# An antibody Fv against a TfoX N-terminal domain

The target was a TfoX N-terminal domain-containing protein from Actinomycetota: MAVAASGKGGLMVRVPPEDTAKLLDRAHVSPMVMGGRETRGWLRIDAEGVKTKRQLESWVSRGAGYARSLPPK

The starting binder was an antibody Fv: VH: QVQLVQSGAEVKKPGASVKVSCKASGYTFTDHNIHWVRQAPGQGLEWMGTIVPLIGMANYAQKFQGRVSMTRDTSTSTVYMELSSLRYEDTAVYYCARLYNPFGYDSDYSDDDKQDYWGQGTLVTVSS VL: QSVLTQPASVSGSPGQSITISCTGTSSDSDGYDLVSWYQQHPGKAPKLMIYENTKRPSGVSSRFSGSKSGNTASLTISGLQAEDEADYYCFSLDDDFDGVFGGGTKLTVL

Co-folded model of the target and the binder:
């Protein structure tokens, strides 16, 4: 899965772990947290970061592109 | 207040398809994922997959890959699950559910986000 | 897909405590494998009793508690009551958003 709803109007997006530091420098981007621990390879994009159609589609394309590059589990 | 209302029971023949609807109300439809879970008579719960209504993307359990499709219509706040190439063992009650969301810190979520909401279930019977 | 193994049945007398186990595979490590527990009475949809291994939703009795050690999660019900007789399922949603239910445990209150 490449993206998920955040429950607050934003998205969770799967990314290559090696890109995490670079992408975390962007506005409205924070680490995804699950049970109080940061989840490797996922980012939280708040509602402001995906409020336009262009922003939303950009993040979705990034997540979907990465997820398709991964081997099946 | 949060409600998930599913379409009625269905009887299908082997090889056919079934499409079950689940209409959500009482919350912002695009803020939460919807999961599909089935339960064959006398059997346990089986997770089928989830859909992200904001974008219309779905994740399916490996067992159902290639036979299941989950879609949504944001104008009606409705999600759909379609199961194709039906077999006798697909006879089950099918539930849609807004499950607890494990993402974020506790301070990010209300008590409503720490709850489950389940549809009433839809019996699908596959018989010749 | 991960497998969550539960005993098929457990039983206890009113007032006793019982524990239901849920054992995962080696792929459930590093805190990404948060376990929920569901109670299901016949003919009804499941009800969430425990989330994030140990937490109770509002309105769930403190007689229900959860724990996790290694790859085994546990649901403990203290002060058993007749209405606790139900099926219980563990569930995990991993960081790929893959979900899996345990096979279920029938609790009989004698």

Heavy- and light-chain residues carry the prefixes H: and L:, target residues carry none, and numbering is sequential along each chain. All structures and changes in binding were computed, and none was confirmed by measurement.

The site was largely nonpolar, with basic residues such as K8, R14 and K73 alongside. In the starting model, CDR-H1 hydrogen-bonded to the backbone of A5, G7 and G9, and CDR-H2 lay against the N-terminal strand and the helical residues L56 and V60. CDR-H3 covered M12, M32 and M34, while CDR-L3 met M1, W42, R14 and K73. This design was the first lead.

## H: N to I at position 59 and S to E at position 110

Relative to the current lead, N to I at heavy-chain position 59 with S to E at position 110 made a poorer predicted binder. H:N59 had rested against M1, and H:S110 had grazed K8. The mutant could not be placed reliably on the target, so its contacts were unknown and neither mutation could be blamed alone.

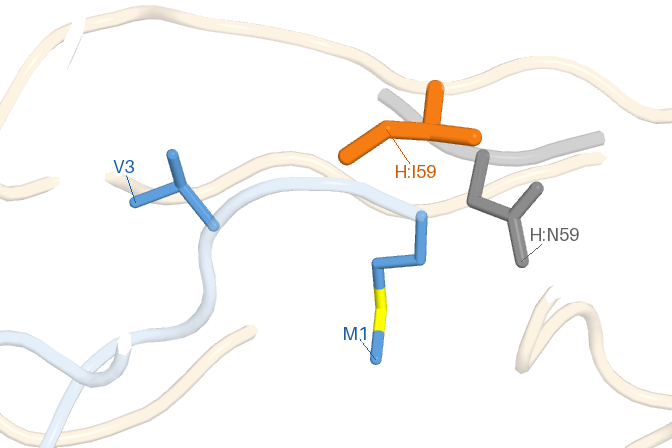
Position H:59, N to I, near M1 and V3, with the old side chain gray, the new one orange and target residues blue. These views use one predicted model apiece and draw its polar contacts as dashes; a bond that most other predictions lack is treated as absent in the text.

## H: G to R at position 104

With G to R at heavy-chain position 104, engagement with the target was expected to be impaired. H:G104 had made no lasting contact, and the mutant yielded no dependable binding geometry. CDR-H3 may have needed the flexibility or small size of glycine.

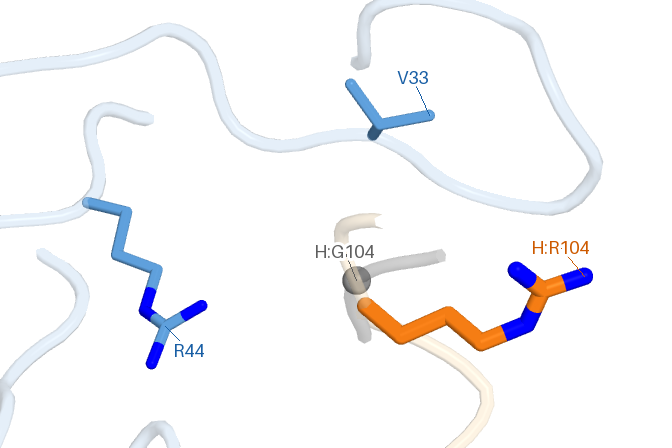
Position H:104, G to R, with target residues V33 and R44.

## H: L to A at position 54

The predicted consequence of L to A at heavy-chain position 54 was preserved binding. Alanine gave up the leucine's contact with L11, but neighbouring H:I55 took it over, which may explain the tolerance. The lead kept its leucine.

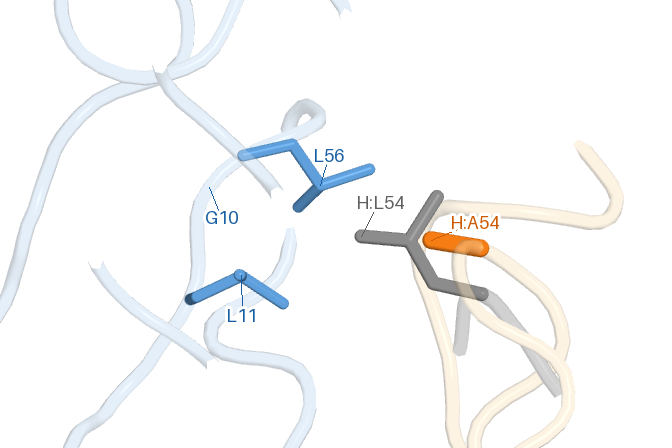
Position H:54, L to A, with target residues G10, L11 and L56.

## L: F to Y at position 97

For F to Y at light-chain position 97, the computed call was no difference. L:F97 had lain against M1, A4, M32 and W42, and tyrosine retained only M1 and W42. H:F103 picked up A4, and L:D96 gained a backbone hydrogen bond with M1 but lost its salt bridge to R14. The H:T50 contact with M1 and the L:D95 hydrogen bond to W42 also disappeared. The added hydroxyl seemed to reshuffle the interface without net benefit, and it was not retained.

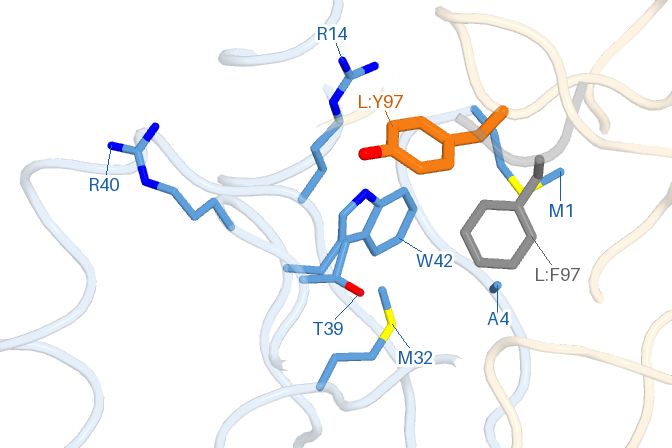
Position L:97, F to Y, with target residues including M1, A4, M32 and W42.

## H: D to E at position 113 and L: S to A at position 29

Compared with the current lead, D to E at heavy-chain position 113 with S to A at light-chain position 29 made a better predicted binder. H:D113 had formed a salt bridge with K8, whereas the longer glutamate only brushed G7 and K8. Neither residue at L:29 held a contact, and the backbone hydrogen bond from L:D95 to W42 was lost. The contacts did not explain the gain, and both mutations entered the lead with their separate effects unknown.

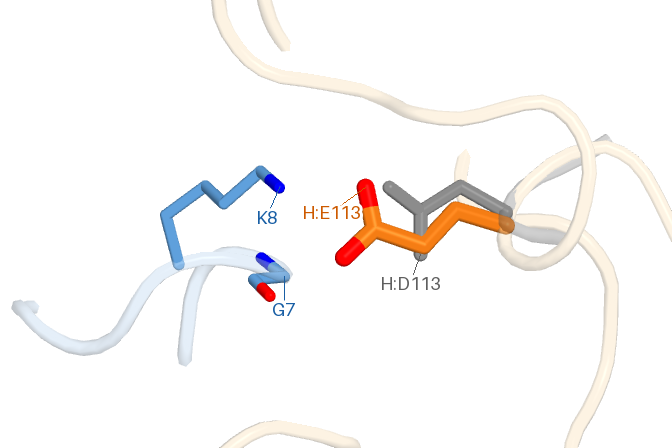
Position H:113, D to E, with target residues G7 and K8.

## H: D to Y at position 106

Once the binder took on D to Y at heavy-chain position 106, its modelled engagement was impaired. The aspartate had no stable contact, and tyrosine only skimmed G35. H:Y105 exchanged V33 for R44, and H:G104 lost a backbone hydrogen bond with V33. In this setting the ring seemed to disturb its neighbours' hold on V33. The lead was unchanged.

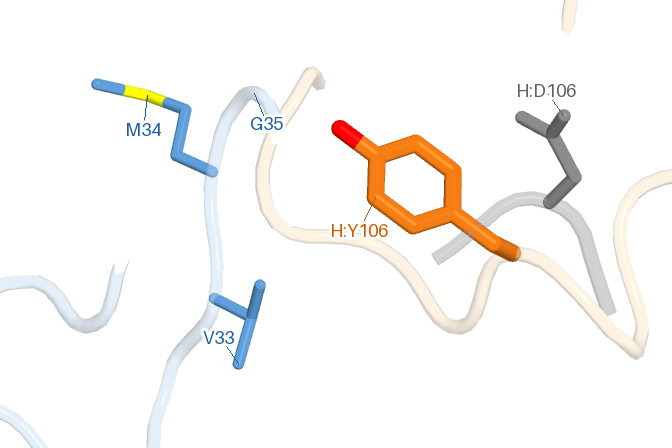
Position H:106, D to Y, with target residues V33, M34 and G35.

## H: Y to P at position 105

The expected consequence of Y to P at heavy-chain position 105 was weakened binding. H:Y105 had covered V33 and G36, and no trustworthy complex emerged for the mutant. Proline removes the aromatic surface and constrains the backbone, and either could have mattered. Tyrosine stayed.

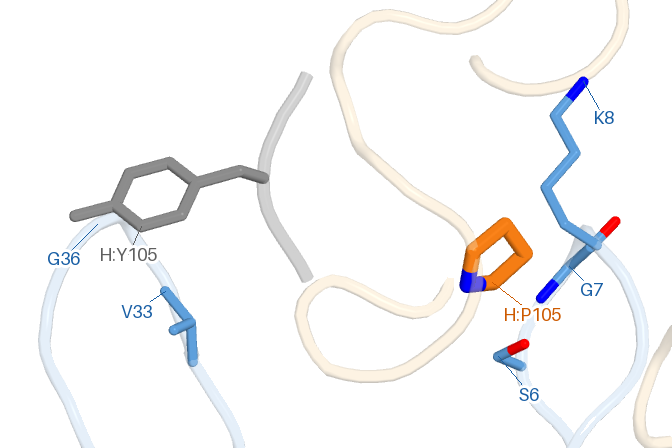
Position H:105, Y to P, with the mutant laid onto the earlier design's pose near S6, G7, K8, V33 and G36.

## H: I to A at position 55

For I to A at heavy-chain position 55, the prediction was better binding. Isoleucine had pressed against V3, L56 and V60, while alanine made only glancing contact with V3 and V60. Lost contact alone could not explain the gain, although the branched side chain may have crowded the place where strand and helix met. This mutant became the current lead.

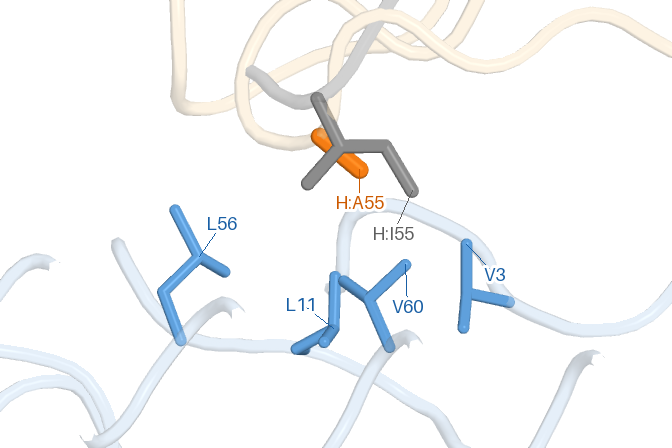
Position H:55, I to A, with target residues V3, L11, L56 and V60.

## H: F to R at position 103

Relative to the current lead, F to R at heavy-chain position 103 made a far poorer predicted binder. The phenyl ring had sat among A4, M12, M32 and M34, and the mutant had no reliable placement. Methionine sulfurs and methyl groups pair well with aromatic rings, whereas a charged guanidinium would probably be costly to bury among them. The mutation was discarded.

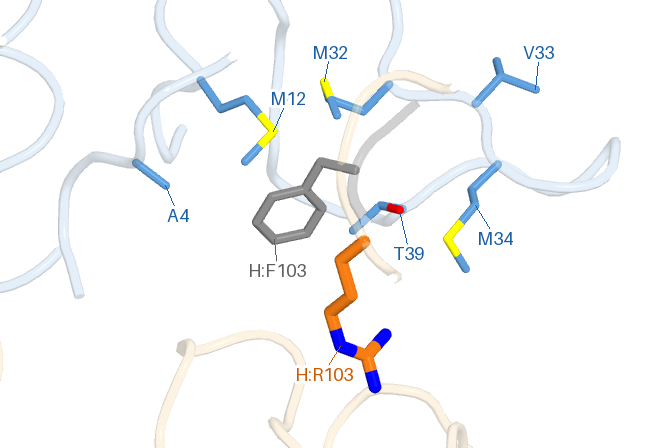
Position H:103, F to R, with target residues including A4, M12, M32 and M34.

## L: F to M at position 97

With F to M at light-chain position 97, engagement was predicted to be enhanced. Methionine kept the contacts with M1 and W42 and traded A4 for M34. Elsewhere, H:N33 settled against A4, H:M57 reached A64, and H:N59 hydrogen-bonded to the backbone of A2. A flexible nonpolar chain may have fitted here more easily than the rigid ring of phenylalanine or tyrosine, letting the heavy chain seat more closely. The mutation joined the lead.

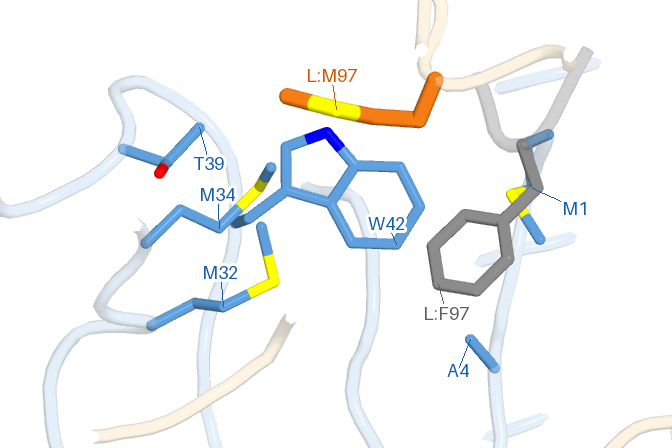
Position L:97, F to M, with target residues including M1, A4, M34 and W42.

## H: M to F at position 57

The computed consequence of M to F at heavy-chain position 57 was greatly strengthened binding. Phenylalanine kept the methionine's contacts with V3, V60 and A64 and added A2. New hydrogen bonds ran from H:N59 to the backbone of V3 and from L:D98 to that of M1. The broad ring probably suited this surface of small aliphatic residues and steadied the target's N-terminus. It was carried forward.

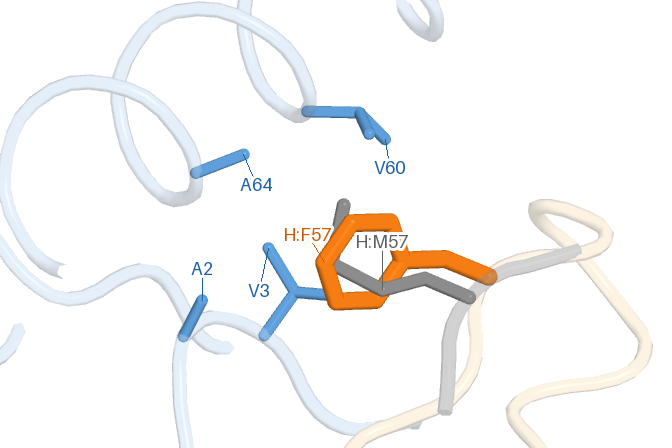
Position H:57, M to F, with target residues A2, V3, V60 and A64.

## H: Y to L at position 109 and L: A to P at position 29

For Y to L at heavy-chain position 109 with A to P at light-chain position 29, the modelled call was no difference. Leucine lost both the tyrosine's hydrogen bond to the S6 backbone and its packing against K8. L:A29 had by then come to rest against R37, which proline only grazed, while L:L93 gained a contact with M34. The lost contacts were either dispensable or offset, and neither mutation was kept.

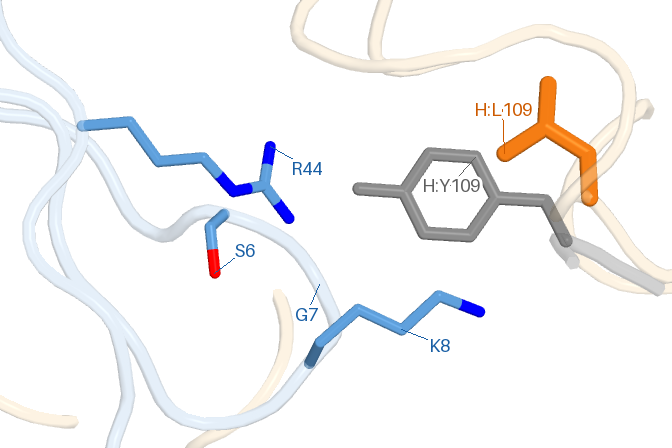
Position H:109, Y to L, with target residues S6, G7, K8 and R44.

## H: Y to P at position 105, in a later background

Against the updated lead, Y to P at heavy-chain position 105 made a far poorer predicted binder. Proline held neither V33 nor G36, and the salt bridge between L:D98 and K73 was also lost. This agreed with the earlier proline mutant and suggested that the ring, or a less constrained backbone, supported the wider interface. The lead stood.

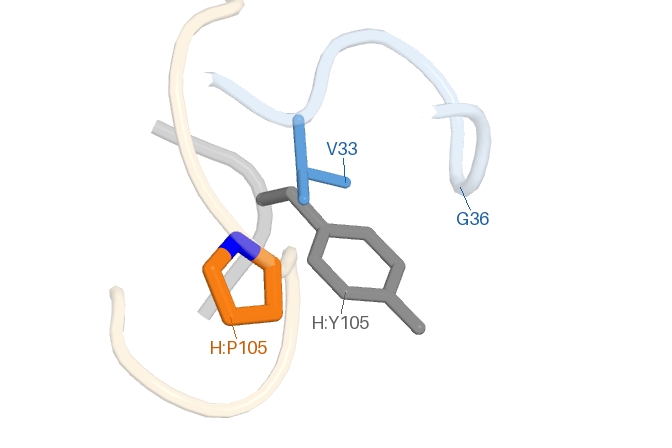
Position H:105, Y to P, with target residues V33 and G36.

## H: D to Y at position 106, in a later background

When this lead took on D to Y at heavy-chain position 106, engagement was expected to be preserved. Neither side chain held the target. L:D96 gained packing against R14, and H:Y109 lost its packing against K8. This time the V33 contact survived, perhaps explaining why the earlier penalty did not recur. Aspartate was retained.

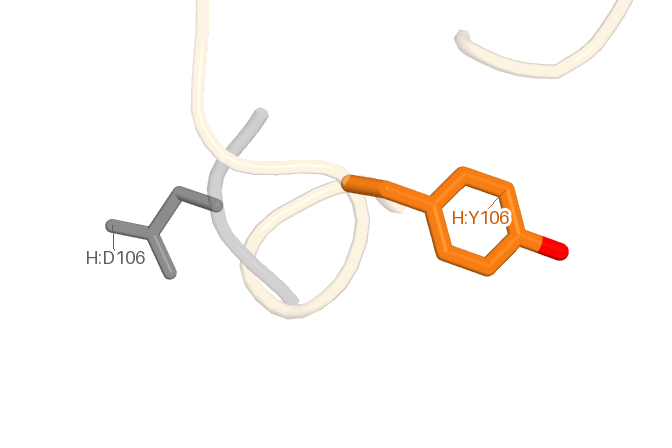
Position H:106, D to Y, with the old binder laid onto the new pose and no target residue close enough to be drawn.

## H: F to I at position 103

The predicted consequence of F to I at heavy-chain position 103 was weakened binding. Isoleucine kept M12 and M32 but did not reach M1, A4 or M34. Taken with the arginine mutant, this suggested that the patch called for the breadth of a ring as well as nonpolar character. Phenylalanine remained.

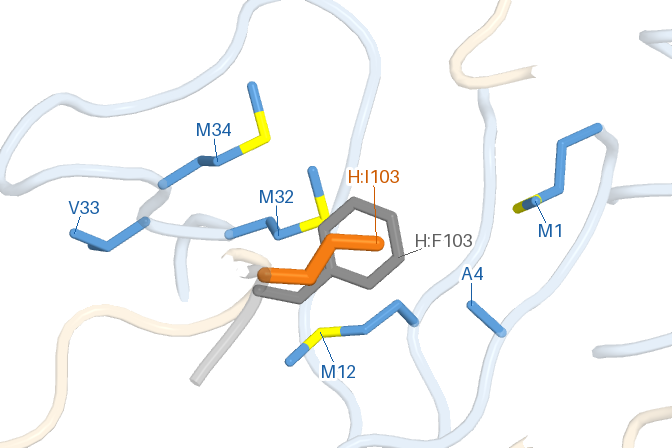
Position H:103, F to I, with target residues including M1, A4, M12, M32 and M34.

## The final design

The best design was the lead established by M to F at heavy-chain position 57: VH: QVQLVQSGAEVKKPGASVKVSCKASGYTFTDHNIHWVRQAPGQGLEWMGTIVPLAGFANYAQKFQGRVSMTRDTSTSTVYMELSSLRYEDTAVYYCARLYNPFGYDSDYSDDEKQDYWGQGTLVTVSS VL: QSVLTQPASVSGSPGQSITISCTGTSSDADGYDLVSWYQQHPGKAPKLMIYENTKRPSGVSSRFSGSKSGNTASLTISGLQAEDEADYYCFSLDDDMDGVFGGGTKLTVL

It differed from the start at H:A55, H:F57, H:E113, L:A29 and L:M97. Its interface was modelled with confidence, and its predicted binding was far better.

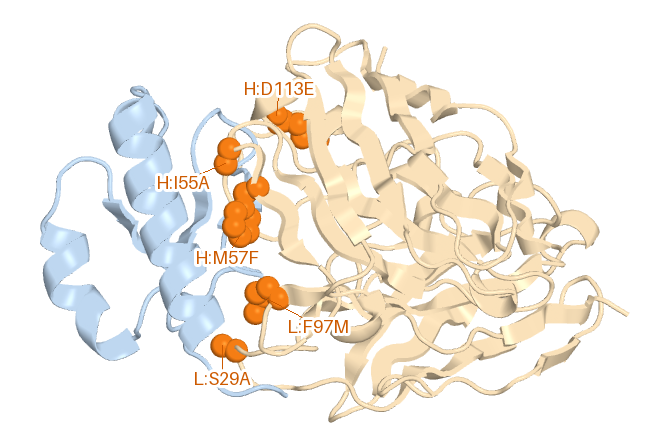
The final complex, with the target pale blue, the binder pale orange and side chains that differ from the start as orange spheres.

## What the target wanted from a binder

The predictions favored nonpolar side chains matched to the shape of each patch. These were phenylalanine at H:103 among the target's methionines, phenylalanine at H:57 over A2, V3, V60 and A64, and tyrosine at H:105 against V33 and G36. Flexible methionine was preferred at L:97 beside M1, M34 and W42, and small alanine at H:55.

Around this core, H:D31, H:N33 and H:N59 hydrogen-bonded to the target's N-terminal backbone. L:D33 paired with R37, L:D96 with R14 and K73, and L:D94 and L:D98 with K73, although none of these polar positions was tested alone.

The predictions argued against arginine at H:103 or H:104, isoleucine at H:103 and proline at H:105. Tyrosine at H:106 was at best neutral, as were alanine at H:54 and tyrosine at L:97.